A phenylalanine flanked by two aspartates stands out on the target, a DUF5071 domain-containing protein from Burkholderiales. The binder is an 88-residue helical minibinder. All structures and effects on binding are computational predictions, and none has been measured experimentally.

Target sequence: MVAKRKTVPLTAIVPSDAGAVLDAYVPDLANWPTTWQIEPADIAVGQRIVDLLTPFLTDLLTQSVADKTRRRHRDHLWMLGGEIIRRRHEDFDLASLPIETLLLQMIDDEGGPLIWPRITETEQKAFDTTARKLYRFLMQAQEP

Starting binder sequence: MSISEAARTWMEARSSEELLRIILSNSQKALEKADRKRAEHGLEAVPEEDYQAILEIEREARAGLATGSDDPAYKQLFKRLREISRSL

Each trial mutates the parent, the best binder so far, and is compared with it. The first parent is the starting design, which cannot be placed reliably on the target.

## Trial 1: K33→Y + S85→W

With K33→Y + S85→W, the design ranks about level with the parent. Binder W85, in helix 4, rests against target F92, while binder Y33, in helix 2, finds no lasting partner. The new aromatic contact brings no evident gain in this pairing, and neither mutation is kept.

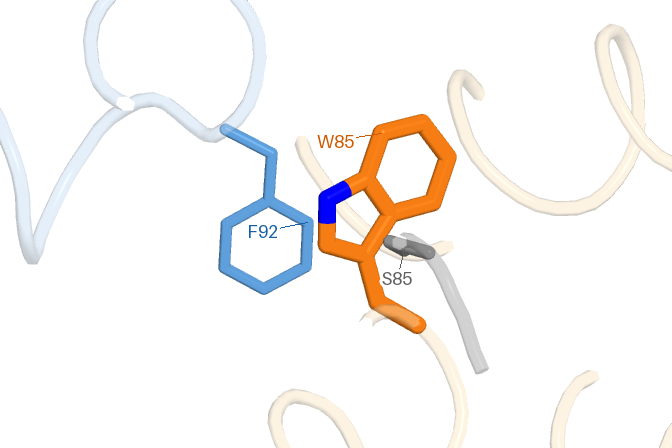
Binder S85→W beside target F92, with the old side chain in gray, the new one in orange and the target residue in blue. Dashes in these pictures mark polar contacts in a single prediction; the text goes by what most predictions agree on, which may be fewer bonds.

## Trial 2: E18→F + R86→L

The E18→F + R86→L variant ranks lower. Charged binder residues in helices 2 and 4 become hydrophobic, but neither parent nor variant has a dependable placement, so contacts cannot explain the drop. The parent stays.

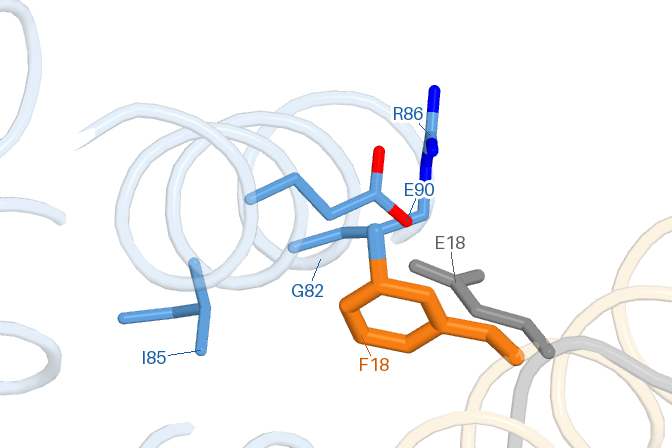
Binder E18→F near target G82, I85, R86 and E90, with the old binder laid onto the new pose.

## Trial 3: T9→F + F78→Y

After T9→F + F78→Y, the modelled interaction gets stronger. Binder Y78, in helix 4, hydrogen-bonds to the side chain and backbone of target H89 and lies against target F92. Tyrosine keeps the old aromatic ring and adds a hydroxyl, which plausibly suits this partly polar patch. Binder F9, in helix 1, has no consistent contact here, though the trial cannot separate its contribution. Both mutations carry forward.

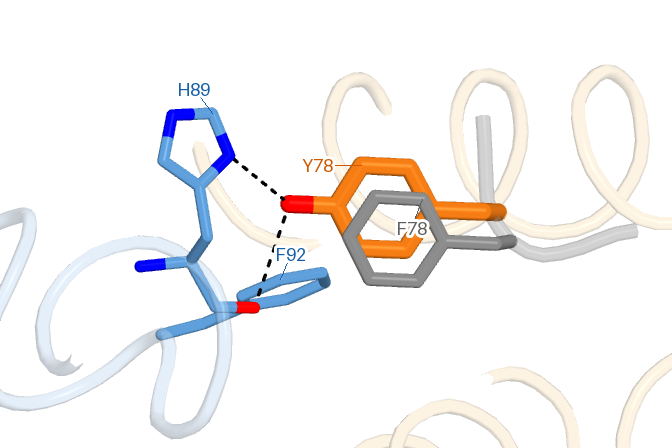
Binder F78→Y with target H89 and F92.

## Trial 4: R14→F

On its own, R14→F ranks higher. The arginine, in a binder loop, forms a salt bridge with target E90 but also presses against the positively charged target R86. Phenylalanine instead nestles among target I38, R86, H89 and E90.

The pose shifts, bringing binder I3, A6 and W10 against target W78 and separating binder R82 from the like charge of target R88. Less repulsion and broader nonpolar contact probably outweigh the lost salt bridge. This variant becomes the parent.

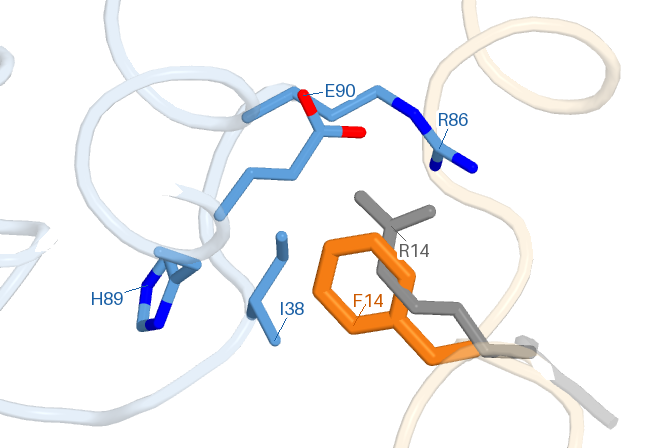
Binder R14→F among target I38, R86, H89 and E90.

## Trial 5: I3→V + Y78→Q

I3→V + Y78→Q makes the modelled interaction much weaker. In helix 1, binder V3 still meets target W78 but trades target D75 for W32. Binder Q78 retains contact with target F92 and the H89 backbone, yet loses the hydrogen bond to the H89 side chain. Binder N26 also loses its bond to the target E90 backbone. Glutamine may be an incomplete substitute for tyrosine, although V3 could share the cost. Both are discarded.

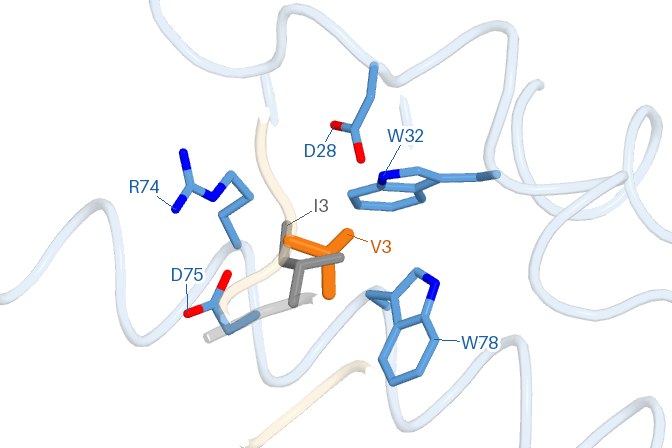
Binder I3→V with target D28, W32, R74, D75 and W78.

## Trial 6: A6→S + A7→Y

With A6→S + A7→Y, the ranking hardly moves. In the parent, both helix 1 alanines touch target W78, and A7 also meets target T35. Binder Y7 reaches target M79, I119 and E123 instead, while S6 only grazes E123. Binder M11 replaces W10 against target W78. This looks like an even exchange of contacts, and the parent is retained.

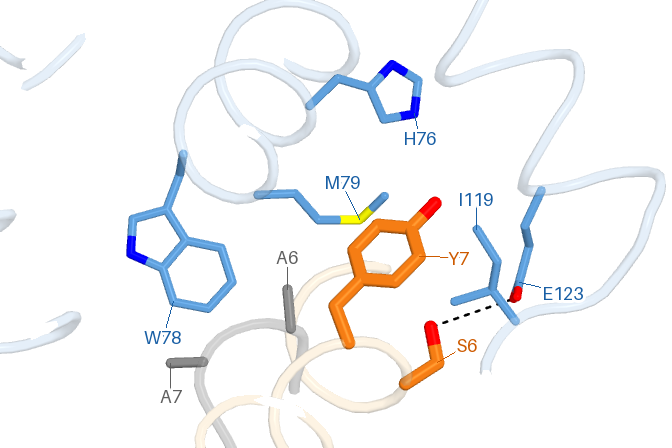
Binder A6→S + A7→Y near target H76, W78, M79, I119 and E123, with the old binder laid onto the new pose.

## Trial 7: A7→S + F14→R

A7→S + F14→R leaves the modelled interaction about unchanged. Binder S7 only brushes the target around T35 to I38, and R14 holds none of the phenylalanine's contacts. The pose shifts, however: binder W10 leaves target W78 and I115 for I38 and H89, part of the patch that F14 vacates. This rearrangement may compensate for the missing ring. Neither mutation is adopted.

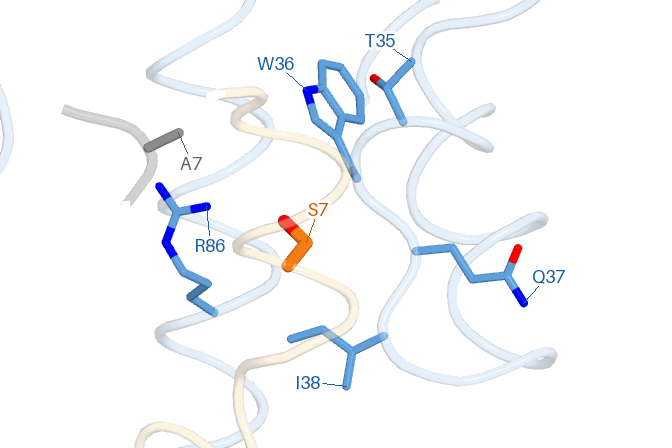
Binder A7→S near target T35, W36, Q37, I38 and R86, with the old binder laid onto the new pose.

## Trial 8: L81→Y

The single mutation L81→Y ranks far lower. In the parent, this helix 4 leucine sits against target F92; with tyrosine, the whole binder's placement becomes uncertain. A larger, more rigid side chain with a polar tip may not fit among the binder residues surrounding F92. L81 stays.

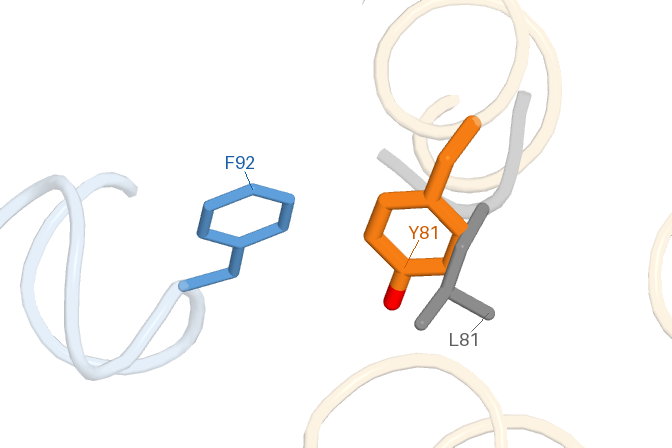
Binder L81→Y beside target F92.

## Trial 9: I3→H + M11→G

With I3→H + M11→G, the modelled interaction gets much stronger. Binder H3 gives up the isoleucine's contacts with target D75 and W78, and loop residue G11, like the methionine before it, only skims the target around T35 and Q37.

The gains appear nearby: binder F9 meets target I115, and binder W10 hydrogen-bonds to target E83, although binder A6 and W10 lose target W78 and R118, respectively. Glycine may let the loop seat its aromatic neighbours better, but its effect is not isolated from that of H3. Both enter the parent.

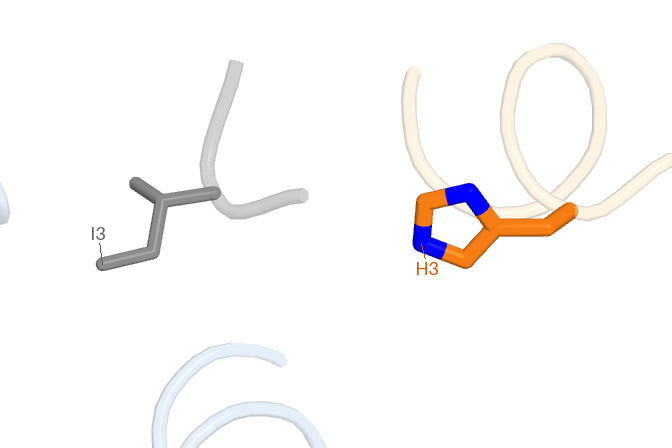
Binder I3→H, with the old binder laid onto the new pose and no target residue close enough to draw.

## Trial 10: R82→I

R82→I ranks far below the parent. From helix 4, binder R82 forms a salt bridge with target E39 and lies along target F92. Isoleucine touches E39 but cannot pair with its charge, and it no longer reaches F92. Binder W10, N26 and K33 also lose their polar links to target E83, E90 and D93, respectively. Both length and charge seem useful here, and R82 is kept.

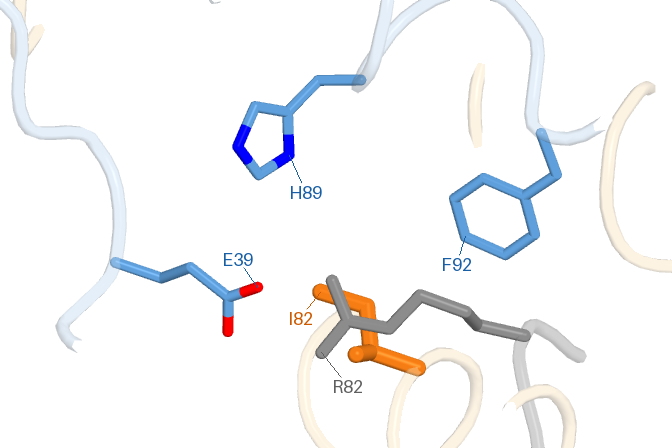
Binder R82→I with target E39, H89 and F92.

## Trial 11: N26→R + K33→N

After N26→R + K33→N, the modelled interaction weakens sharply. In the parent's helix 2, N26 hydrogen-bonds to the backbone of target E90 and F92, while K33 pairs with target D93. The variant has no trustworthy pose. Arginine may be too long for the close backbone contact, and asparagine cannot form the salt bridge; either could contribute. The parent stands.

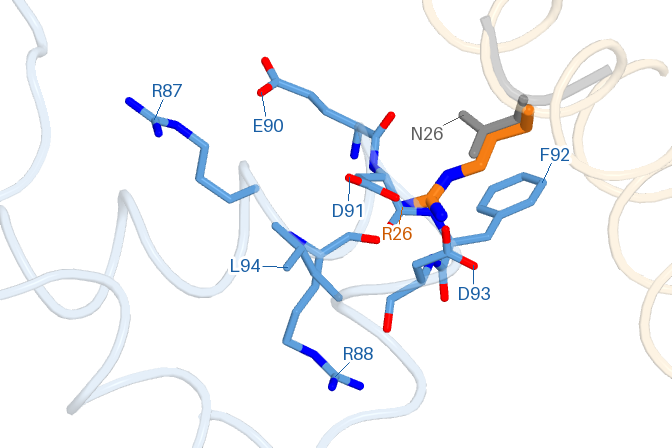
Binder N26→R near target E90, D91, F92 and D93, with the variant laid onto the parent's pose.

## Trial 12: F14→W + K29→Y

Combining F14→W + K29→Y gives a design that ranks much lower. The parent's F14 fits among target I38, R86, H89 and E90, and its K29, in helix 2, forms salt bridges with target D91 and D93. After mutation, the binder cannot be positioned with confidence. Crowding by the larger ring and loss of the positive charge are both plausible causes. Neither change carries forward.

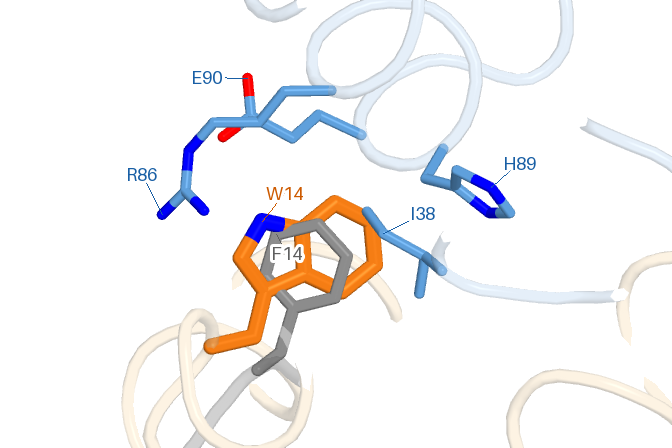
Binder F14→W among target I38, R86, H89 and E90, with the variant laid onto the parent's pose.

## Trial 13: W10→T + N26→K

Under W10→T + N26→K, the modelled interaction becomes far weaker, and no reliable pose remains. The parent's loop residue W10 covers target W78, M79, G82 and I115 and hydrogen-bonds to E83, a span that threonine is unlikely to match. Lysine may also fail to reproduce binder N26's bonds to the target backbone, though this position again changes alongside another. The pair is dropped.

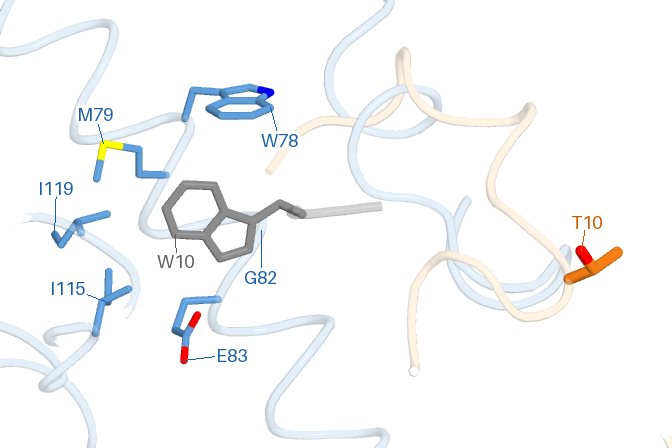
Binder W10→T near target W78, M79, G82, E83, I115 and I119, with the variant laid onto the parent's pose.

## Trial 14: S85→L

The S85→L variant ranks much lower. Serine and leucine both touch target F92 from helix 4, so the contact differences lie elsewhere. Binder F9 loses target I115, binder W10 loses its bond to target E83, and binder N26 switches from the backbone of target E90 to that of H89. Added bulk may disturb this parent's seating, although the larger tryptophan, paired with Y33, carries no evident penalty in the unsettled starting design. S85 remains.

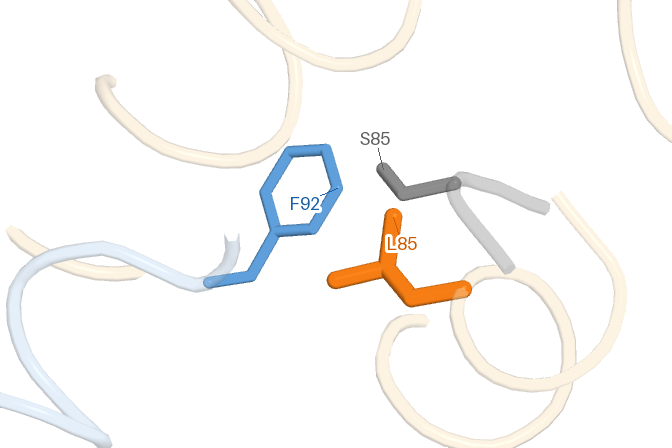
Binder S85→L beside target F92.

## Trial 15: P47→D

P47→D weakens the modelled interaction. Neither residue makes a persistent target contact from this binder loop. Elsewhere, binder K33 loses its salt bridge to target D93, while binder A7 gains contact with target W78. Local contacts do not explain the result, so an indirect effect of loop flexibility or charge is possible. The parent keeps its proline.

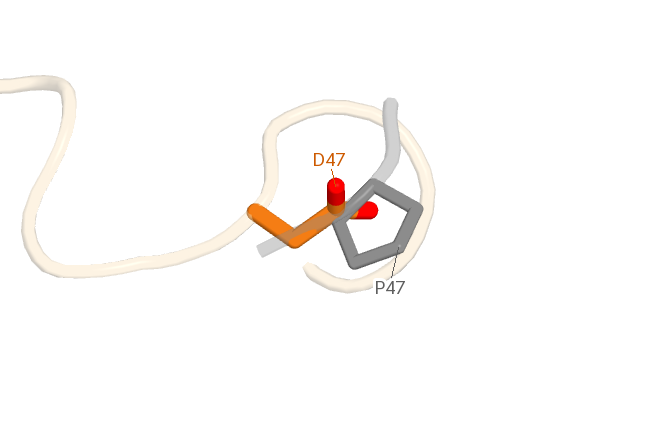
Binder P47→D, with no target residue close enough to draw.

## Trial 16: G11→M + F14→R

Restoring two starting residues, G11→M + F14→R, ranks far lower. Neither loop residue steadily engages the target. The pose shifts: binder F9 leaves target I115 and R118, and binder W10 moves from target W78 to I38 and R86. A similar move accompanies an unchanged rank in trial 7, but this parent may have a better seated loop to lose. The parent is unchanged.

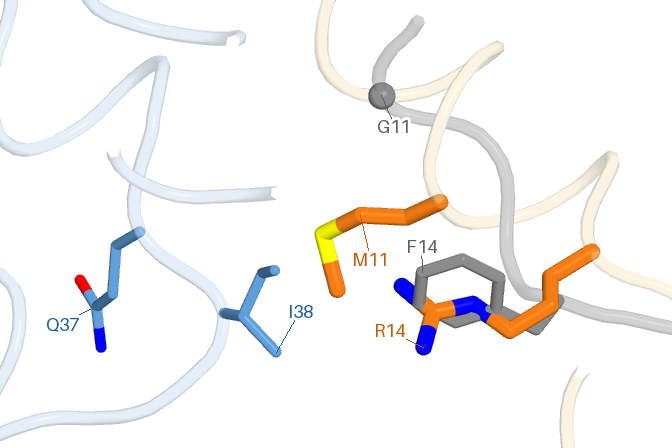
Binder G11→M + F14→R near target Q37 and I38, with the old binder laid onto the new pose.

## Trial 17: F14→R + R82→A

F14→R + R82→A yields a much weaker modelled interaction. In a shifted pose, binder R14 pairs with target E90 but again approaches the like charge of target R86. Binder A82 still touches target F92 but loses the salt bridge to E39, and binder W10 loses target M79 and its bond to E83. Both mutations may worsen the charge match, and neither is kept.

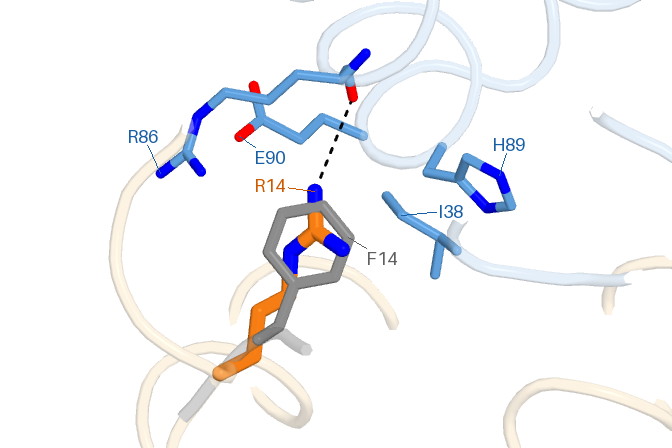
Binder F14→R among target I38, R86, H89 and E90.

## What the predictions favor

The best design comes from trial 9 and carries I3→H + T9→F + M11→G + R14→F + F78→Y. It ranks far higher than the start, and its interface is predicted with confidence.

Final binder sequence: MSHSEAARFWGEAFSSEELLRIILSNSQKALEKADRKRAEHGLEAVPEEDYQAILEIEREARAGLATGSDDPAYKQLYKRLREISRSL

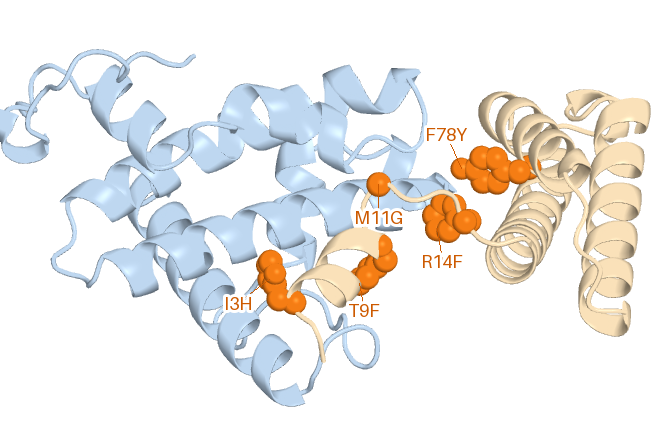
The whole final complex, with the target in pale blue, the binder in pale orange and side chains that differ from the start as orange spheres.

Along the target helix running from W78 to E90, the predictions favor aromatic binder residues. F9 meets target R86, I115 and R118; W10 spans target W78, M79, G82 and I115 while bonding to E83; and F14 lies among target I38, R86, H89 and E90. Only F14 has its benefit isolated by a single mutation. Binder H3 and G11 are favored as a pair, apparently for indirect reasons.

Around target F92, the preference is for a close fit from binder N26, Y78, L81, R82 and a small S85, with N26 and Y78 also hydrogen-bonding to the target backbone. Complementary charges border these patches: binder K29 pairs with target D91 and D93, binder K33 with target D93, binder R82 with target E39, and binder E18 with target R86.

Once this interface is in place, the predictions argue against extra bulk at binder positions 81 and 85, loss of the arginine at 82, and aspartate in place of P47. Arginine at binder position 14, near target R86, is usually disfavored, though one rearranged variant tolerates it. Paired mutations also suggest caution about shrinking binder W10, placing long basic side chains at 26, or removing the lysines that face the target's aspartates.